The antibody Fv in this study covered a patch of the addiction module toxin RelE, from the Patescibacteria group, where a helix near the C terminus runs through a short loop into a strand. The helix offered an aspartate, the loop an arginine and the strand a hydrophobic surface, with an N-terminal helix and a charged loop at the margins. All structures, and the direction of every change in binding, were computational predictions that no measurement confirmed.

Target sequence: MIKLFIHSEVIEDIKLCHKKWYQTLGREMPRIRRLLVIDGKMPGEGPIHHIKRSELINKIFHARINLPNENIGKLKGPRIVYIRGELGTLKIVYIGGHKDKRYDDAHYLVEMIEARFDSGRFIDYGEDIDLDGI

Starting Fv: VH: QVQLQESGPGLVKPSETLSLTCAVSGYSISSYGSLGWIRQPPGKGLEWIGSIFPGGRTNYNPSLKSRVTISVDTSKNQFSLKLSSVTAADTAVYYCAGAARGNPYFQNWGQGTLVTVSS VL: QSVLTQPPSVSAAPGQKVTISCSGSSSNIGLNNASWYQQLPGTAPKRLIYDASKRASGIPDRFSGSKSGTSATLGITGLQTGDEADYYCGTVDIKNYDVFGGGTKLEIK

Backbone model:
Amino acid sequence: MIKLFIHSEVIEDIKLCHKKWYQTLGREMPRIRRLLVIDGKMPGEGPIHHIKRSELINKIFHARINLPNENIGKLKGPRIVYIRGELGTLKIVYIGGHKDKRYDDAHYLVEMIEARFDSGRFIDYGEDIDLDGI
Amino acid sequence: QVQLQESGPGLVKPSETLSLTCAVSGYSISSYGSLGWIRQPPGKGLEWIGSIFPGGRTNYNPSLKSRVTISVDTSKNQFSLKLSSVTAADTAVYYCAGAARGNPYFQNWGQGTLVTVSS
Amino acid sequence: QSVLTQPPSVSAAPGQKVTISCSGSSSNIGLNNASWYQQLPGTAPKRLIYDASKRASGIPDRFSGSKSGTSATLGITGLQTGDEADYYCGTVDIKNYDVFGGGTKLEIK
Repeated sequence: MIKLFIHSEVIEDIKLCHKKWYQTLGREMPRIRRLLVIDGKMPGEGPIHHIKRSELINKIFHARINLPNENIGKLKGPRIVYIRGELGTLKIVYIGGHKDKRYDDAHYLVEMIEARFDSGRFIDYGEDIDLDGI
Repeated sequence: QVQLQESGPGLVKPSETLSLTCAVSGYSISSYGSLGWIRQPPGKGLEWIGSIFPGGRTNYNPSLKSRVTISVDTSKNQFSLKLSSVTAADTAVYYCAGAARGNPYFQNWGQGTLVTVSS
Repeated sequence: QSVLTQPPSVSAAPGQKVTISCSGSSSNIGLNNASWYQQLPGTAPKRLIYDASKRASGIPDRFSGSKSGTSATLGITGLQTGDEADYYCGTVDIKNYDVFGGGTKLEIK
């Protein structure tokens, strides 16, 4: 089974999503957690390119999050970014999407991912963390 | 070998700004994943003041509110603390510290510098 | 009042063992591993243990760390008079704040 972590800043990312773009995101997070823990990847996972750090090359992925009760187009739905580490670990480093300029600017996104990785401020993402309505 | 060394005035008058610099030698400050300031009032425990992360983001102890500014000068391999509007309660030994990339635990500490707030 | 609760002091004889507890909550130690720092009299803190149980470089194996639920524990065996110091636990909480325990004075008697 996958050991799943979430960066502390992603909690703030989810709050921003609730305020602005994706009101049901936190409600769907238990399903997303189960997918990552059991399957080790999101459906439709794709790589993030242009990573400068050698220890992160080929280790960063993104995917869509399906929000079944929000009427939004698939191209405008939320995105999750995670790092596949060693020894069966995954680290969620960002949640947002194309409505967030931080995601839409490729240079900014890469710098943000690398800074969050370097900080090491990941917490254990267990079932006891409730992100609904935050 | 890696060394962190605090410097600045040892005596600051009430209501003024406490200003300290941490010089890092033997290691690039850009290679840390976070840089922090911690203080210890005489005879008391450690209190985290704040940290600065790659890209310049900062995170400050809410009990110190908006009195804290932490900044980095990569060209001098230094980072600094400013604490405004000091009182006698800000008298402490001030430490700088660094946490390695990918690791949130303070690895390297300076030797500390006593700052006394007194008229 | 410290976010992480430690006993104010512990004492033991040379050669014996001691444990120092660090009680936190679901928002700090429950989510993150702890670190431990030794502060000898008149000196800066030195990291002993990080990531719950990993010894820092140069730290002898008579120092150990563990975590259970929302608590962390530092263990010291084969106590020496040079171990007389203050010991602090630390972690990062859910808000990304660094938090420390109130410190434990170890007396060797």

Residues are numbered sequentially along each chain, without an antibody numbering scheme. In the starting model, target R121 lay among heavy-chain F53 and P104 and light-chain V92 and N96, and formed a salt bridge with light-chain D98. Heavy-chain R57 paired with target E9, heavy-chain R101 and G102 engaged target D118, and light-chain L31 rested on target I123 and I129.

## Step 1: The two CDR3 loops

Heavy-chain N103S with light-chain N96G ranked worse than the starting design, which remained the running best. Light-chain N96 had lain against target S8 and R121 and hydrogen-bonded to the arginine. Glycine only grazed target I123, and the Fv adopted a different pose. Heavy-chain position 103 made marginal contact before and after, so the loss of the light-chain asparagine seemed the likelier cause.

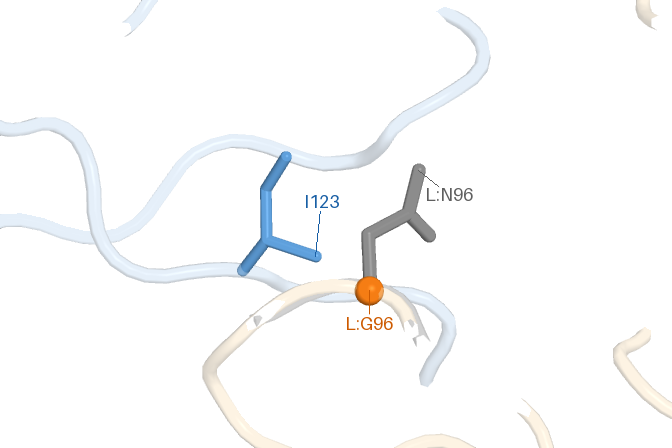
Light-chain N96G near target I123, with the old binder overlaid on the new pose, the old side chain in gray, the new in orange and target residues in blue. Dashes in these pictures mark polar contacts in a single prediction; the discussion ignores those that don't recur across predictions.

## Step 2: CDR-H1 and CDR-H2

Heavy-chain G33D and R57K were predicted to be strongly deleterious and were discarded. The variant could not be placed reliably on the target. Heavy-chain G33 had sat close to target D118 and S119, where an aspartate would add bulk and a like charge. Lysine kept the charge of heavy-chain R57, but may not have reproduced its salt bridge with target E9.

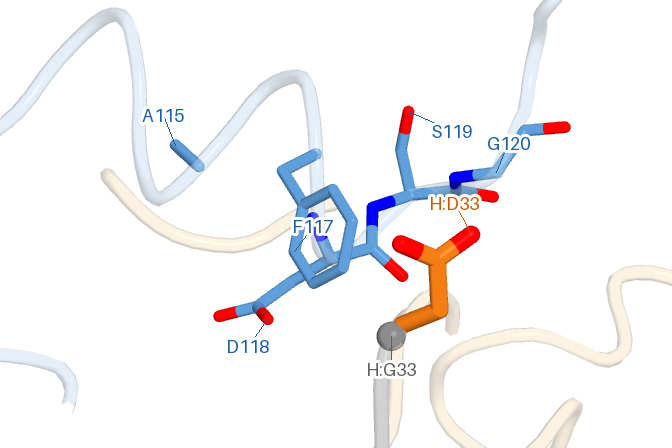
Heavy-chain G33D, overlaid on the earlier pose, near target A115, D118 and S119.

## Step 3: CDR-H2 and CDR-L1

Predicted affinity was much lower with heavy-chain R57Y and light-chain L31Q, and no dependable pose emerged. Tyrosine could not supply the charge that had paired with target E9, while glutamine put a polar amide where leucine had met target I123 and I129. Either loss could have accounted for the result.

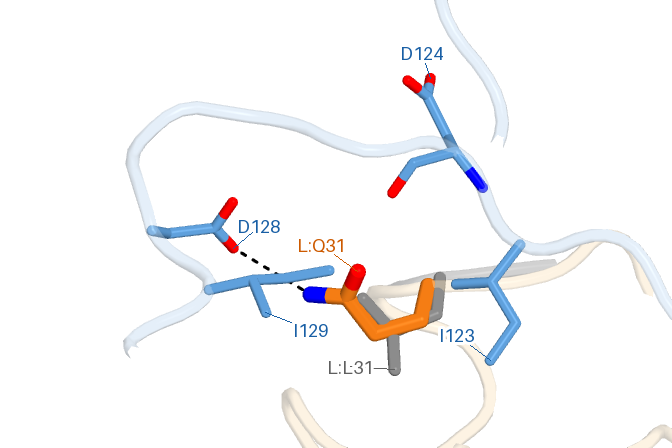
Light-chain L31Q with target I123, D124, D128 and I129.

## Step 4: The two CDR1 loops

Heavy-chain S34E with light-chain N32D ranked far worse, leaving the binding geometry uncertain. The serine had only brushed target R121, and the asparagine target F122 and I123. A glutamate near an arginine might look attractive, but R121 already had a carboxylate partner and room may have been short. The aspartate, in turn, would have brought a charge up to hydrophobic side chains.

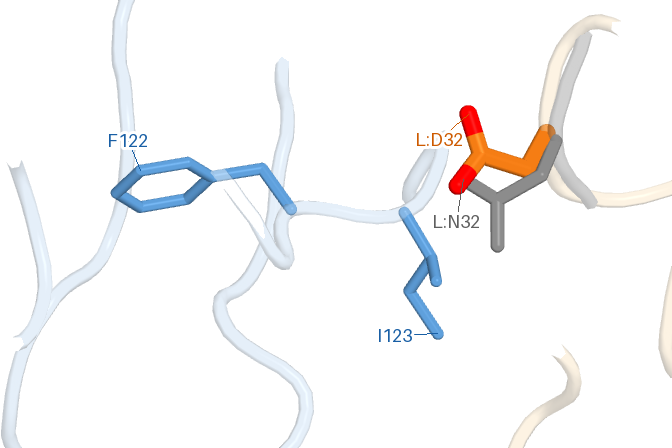
Light-chain N32D, overlaid on the earlier pose, beside target F122 and I123.

## Step 5: CDR-H2 and CDR-L3

The predicted effect of heavy-chain R57I with light-chain N96E was strongly negative. No reliable complex was obtained, so only the old contacts offered an explanation. Isoleucine gave up the salt bridge to target E9, and the longer, charged glutamate probably could not copy the fit of asparagine against target S8 and R121.

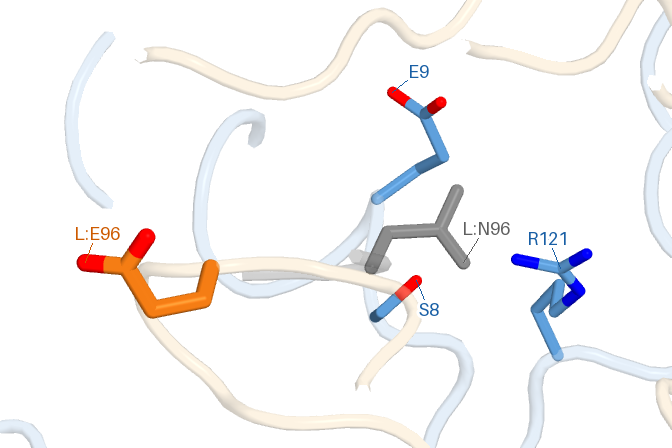
Light-chain N96E, overlaid on the earlier pose, with target S8, E9 and R121.

## Step 6: CDR-H1 and CDR-L3

Heavy-chain S34G and light-chain V92I were together predicted to be beneficial, and this variant became the running best. Glycine gave up the serine's faint contact with target R121, while isoleucine stayed against that arginine. The extra carbon may have improved the packing, or removing the serine may have eased crowding. The gain came although heavy-chain R101 no longer lay against target R53, nor light-chain I94 against target I11.

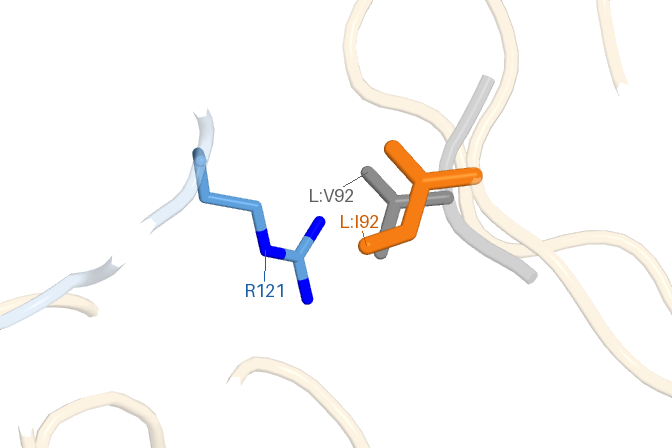
Light-chain V92I beside target R121.

## Step 7: Heavy-chain positions 33 and 53

Heavy-chain G33N and F53Q were expected to reduce affinity sharply relative to the new running best. The phenylalanine had lain against target R121, and an aromatic face suits arginine better than a glutamine amide generally does. Asparagine may also have crowded target D118 and S119. Without a trustworthy pose, neither explanation could be checked.

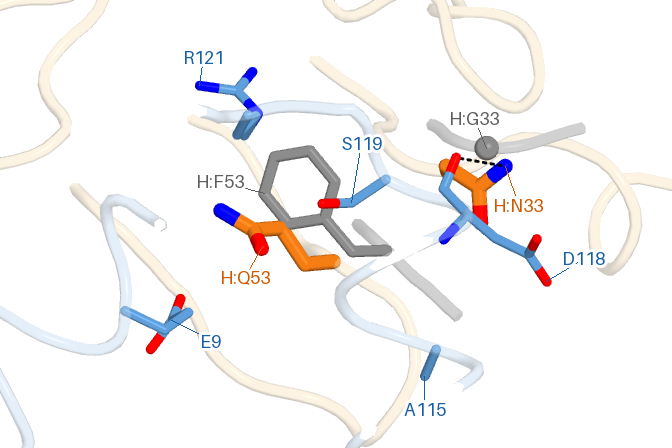
Heavy-chain G33N and F53Q with target D118, S119 and R121.

## Step 8: CDR-H1 and CDR-H3

The variant carrying heavy-chain G33R and R101P ranked far worse and had no well-defined placement. Heavy-chain R101 had contacted target D118, despite lying near the like charge of target R53. Proline removed that repulsion, but it also removed the partner for D118 and constrained the loop. Arginine at heavy-chain position 33 did not make up for this and may itself have been too large.

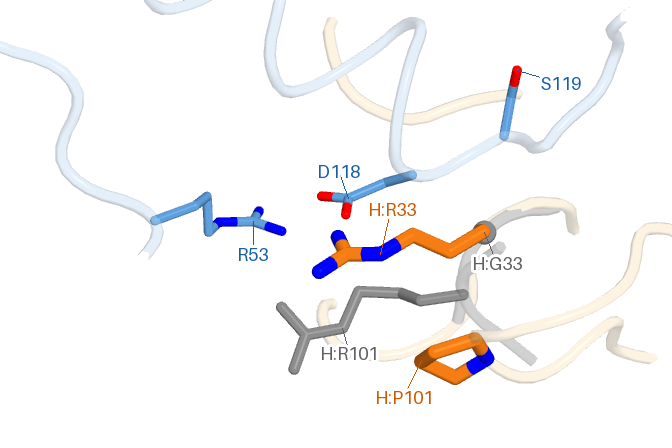
Heavy-chain G33R and R101P, overlaid on the earlier pose, with target R53, D118 and S119.

## Step 9: CDR-H2 and CDR-H3

Heavy-chain P54W and G102L gave a much lower predicted affinity. Tryptophan kept the contact with target A115 and reached target E111. Leucine preserved the main-chain hydrogen bond to target D118 and added contact with target F117. These contacts did not explain the result, although replacing a proline and a glycine may have disturbed the preferred shapes of the loops.

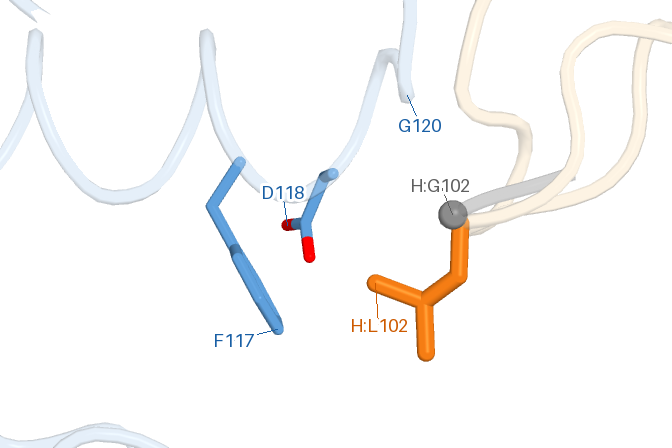
Heavy-chain G102L with target F117, D118 and G120.

## Step 10: CDR-H3 and CDR-L3

Heavy-chain R101N with light-chain N96H was predicted to be highly deleterious, and the pose was unresolved. The first mutation withdrew a long, positive side chain from target D118. The second put a ring in place of an amide, at a residue that in the running best hydrogen-bonded to both target S8 and R121. Histidine can form such bonds, but perhaps not with the same geometry.

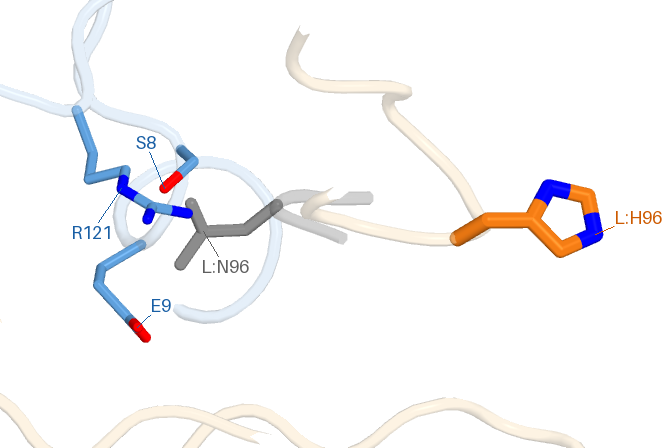
Light-chain N96H, overlaid on the earlier pose, near target S8, E9 and R121.

## Step 11: Heavy-chain positions 33 and 53 again

For heavy-chain G33N with F53E, the predicted effect was large and negative. The model gave no credible arrangement of the complex. Glutamate could in principle have paired with target R121, yet this variant failed like its glutamine counterpart in step 7. Because both carried G33N, the cost of losing the aromatic ring could not be separated from that of losing the glycine.

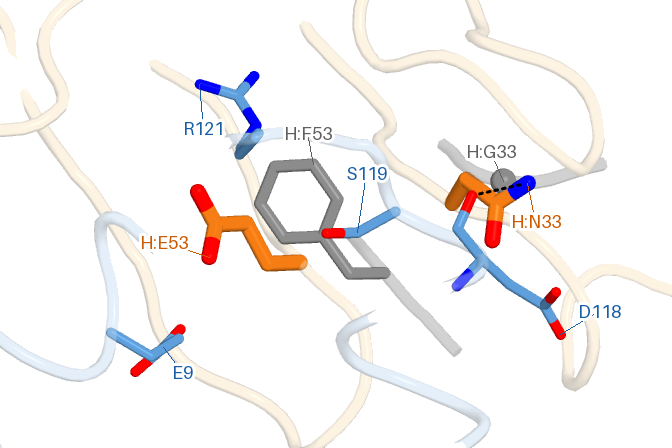
Heavy-chain F53E and G33N with target E9, D118, S119 and R121.

## Step 12: Heavy-chain 103 and light-chain 92

Heavy-chain N103S and light-chain I92M were expected to enhance affinity greatly, and both entered the running best. The asparagine had made no steady contact, whereas serine lightly touched target D118, S119 and G120. Methionine, like isoleucine, lay against target R121. Elsewhere, heavy-chain P104 gained a backbone hydrogen bond to R121, heavy-chain R101 a salt bridge with target E55, and heavy-chain P54 contact with target S119.

A flexible, unbranched methionine may have let the arginine settle more favorably, while serine may have adjusted CDR-H3. N103S had also been part of the poorer variant in step 1, a reminder that a mutation cannot be judged from one pairing.

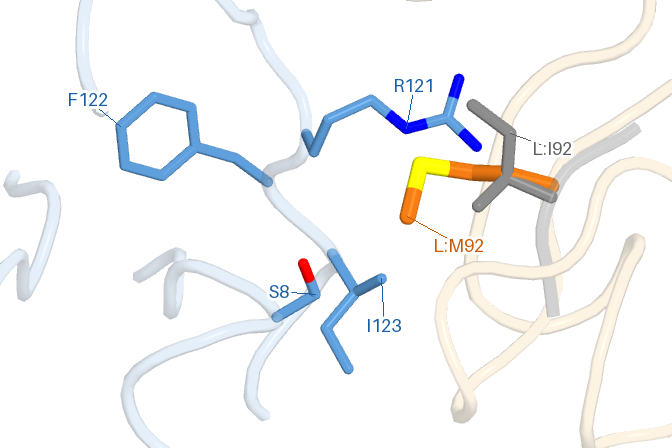
Light-chain I92M with target S8, R121, F122 and I123.

## Step 13: Heavy-chain 57 and light-chain 31

Heavy-chain R57T with light-chain L31V ranked far worse than the new running best, and the Fv shifted on the target. Threonine hydrogen-bonded to target E12 and K15 in place of the salt bridge with E9. Leucine had covered target I123 and I129 and made a main-chain hydrogen bond to target D124, but valine met target F5 instead. The new contacts apparently did not replace the old anchors.

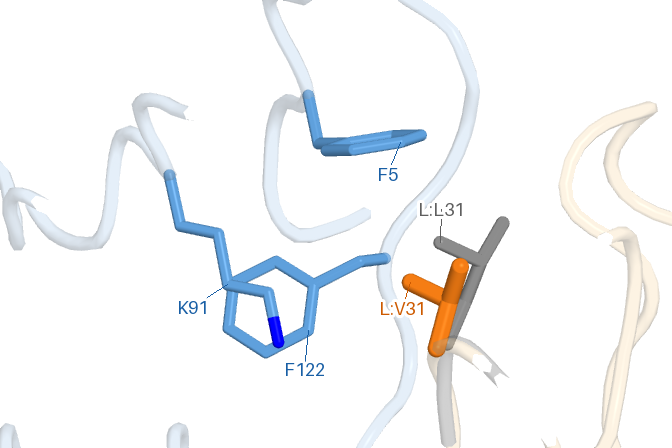
Light-chain L31V with target F5, K91 and F122, the old binder overlaid on the new pose.

## Step 14: CDR-L1 and CDR-L3

With light-chain L31F and Y97G, predicted affinity was far lower. Phenylalanine retained target I123 and the main-chain bond to D124, but lost I129. The tyrosine had only skimmed target R121, and glycine made no stable contact. In addition, light-chain N96 lost its packing against target S8 and its backbone bond to R121, and light-chain N32 its packing against target I123. The tyrosine may therefore have supported CDR-L3, though the bulkier phenylalanine could also have displaced its neighbors.

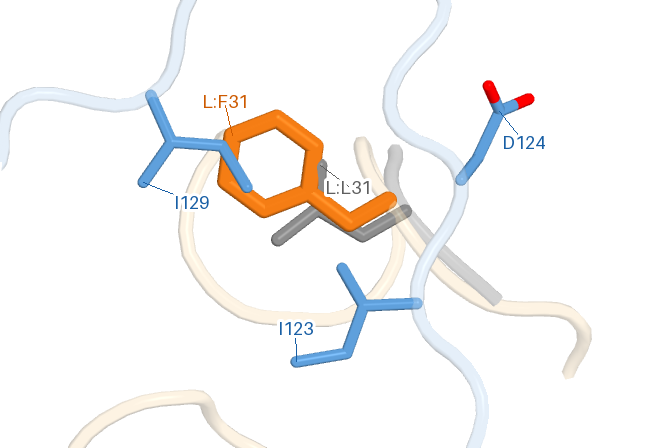
Light-chain L31F with target I123, D124 and I129.

## Step 15: Heavy-chain 29 and light-chain 92

Heavy-chain I29V with the light-chain reversion M92I was predicted to be deleterious. Neither residue at heavy-chain position 29 made steady contact with the target. Isoleucine at light-chain position 92 still met target R121, but the backbone hydrogen bond from heavy-chain P104 to that arginine disappeared. This supported a role for methionine in step 12, without excluding an indirect effect of I29V.

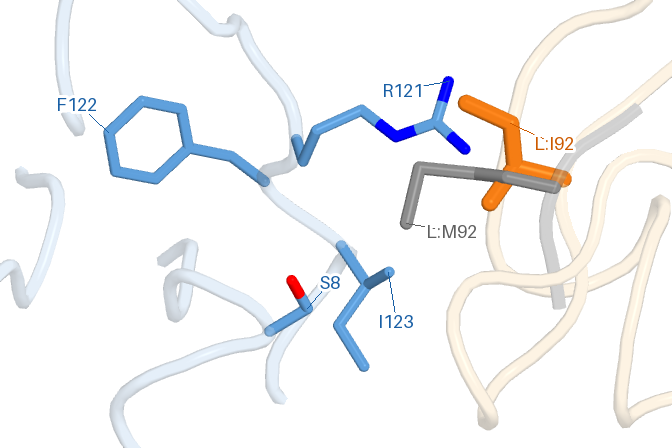
Light-chain M92I with target S8, R121, F122 and I123.

## Step 16: Light-chain positions 31 and 96

Light-chain L31V and N96G were expected to reduce affinity severely. The pose changed, as it had in the earlier variants containing either mutation. Valine left target I123, D124 and I129 for F5, and glycine exchanged the hydrogen bonds to target S8 and R121 for a glancing contact with I123. Both original side chains probably helped to hold the light chain in register.

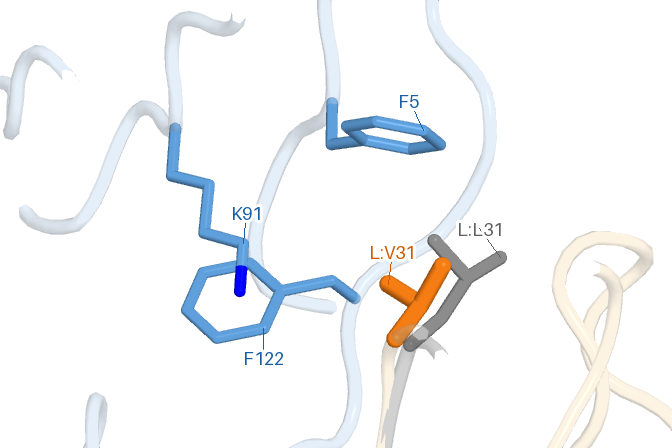
Light-chain L31V near target F5, K91 and F122, with the old binder superimposed on the new pose.

## Step 17: Heavy-chain 57 and light-chain 92

Heavy-chain R57I with light-chain M92F had a strongly negative predicted effect and was not retained. No pose could be assigned with confidence. The charge facing target E9 was again removed, and a rigid ring may have fitted less well than methionine beside target R121.

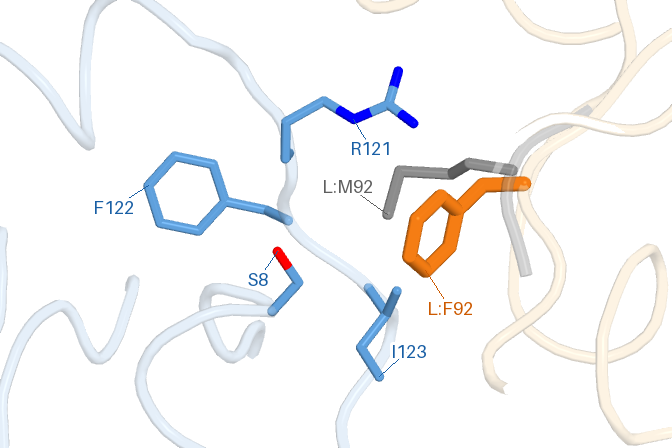
Light-chain M92F, overlaid on the earlier pose, with target S8, R121, F122 and I123.

## The final design

The best design overall came from step 12 and ranked far better than the start. It differed by heavy-chain S34G and N103S and light-chain V92M, and its interface was predicted with confidence.

Final Fv: VH: QVQLQESGPGLVKPSETLSLTCAVSGYSISSYGGLGWIRQPPGKGLEWIGSIFPGGRTNYNPSLKSRVTISVDTSKNQFSLKLSSVTAADTAVYYCAGAARGSPYFQNWGQGTLVTVSS VL: QSVLTQPPSVSAAPGQKVTISCSGSSSNIGLNNASWYQQLPGTAPKRLIYDASKRASGIPDRFSGSKSGTSATLGITGLQTGDEADYYCGTMDIKNYDVFGGGTKLEIK

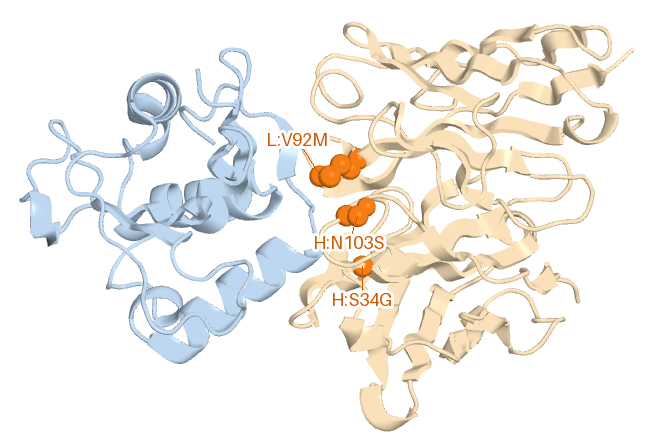
The whole final complex, with the target in pale blue, the binder in pale orange and the side chains that differ from the start as orange spheres.

## What the target favored

The predictions favored a binder that enclosed target R121 with complementary groups: an aromatic ring at heavy-chain 53, proline at heavy-chain 104, a small hydrogen-bonding amide at light-chain 96 and a carboxylate at light-chain 98. Light-chain 92 completed this site with a nonpolar side chain, methionine in the best design. Around it, the preferred designs kept heavy-chain R57 against target E9, heavy-chain R101 against target D118 and E55, and light-chain L31 on target I123 and I129. Small residues were favored at heavy-chain 33, 34, 102 and 103.

The predictions disfavored variants that replaced either arginine, altered light-chain L31 or N96, added acidic residues around the site, or put bulk in place of heavy-chain G33, P54 or G102. Since mutations always came in pairs, these preferences for single positions remained inferences. Both predicted gains came from modest changes around target R121 that left the anchoring side chains in place.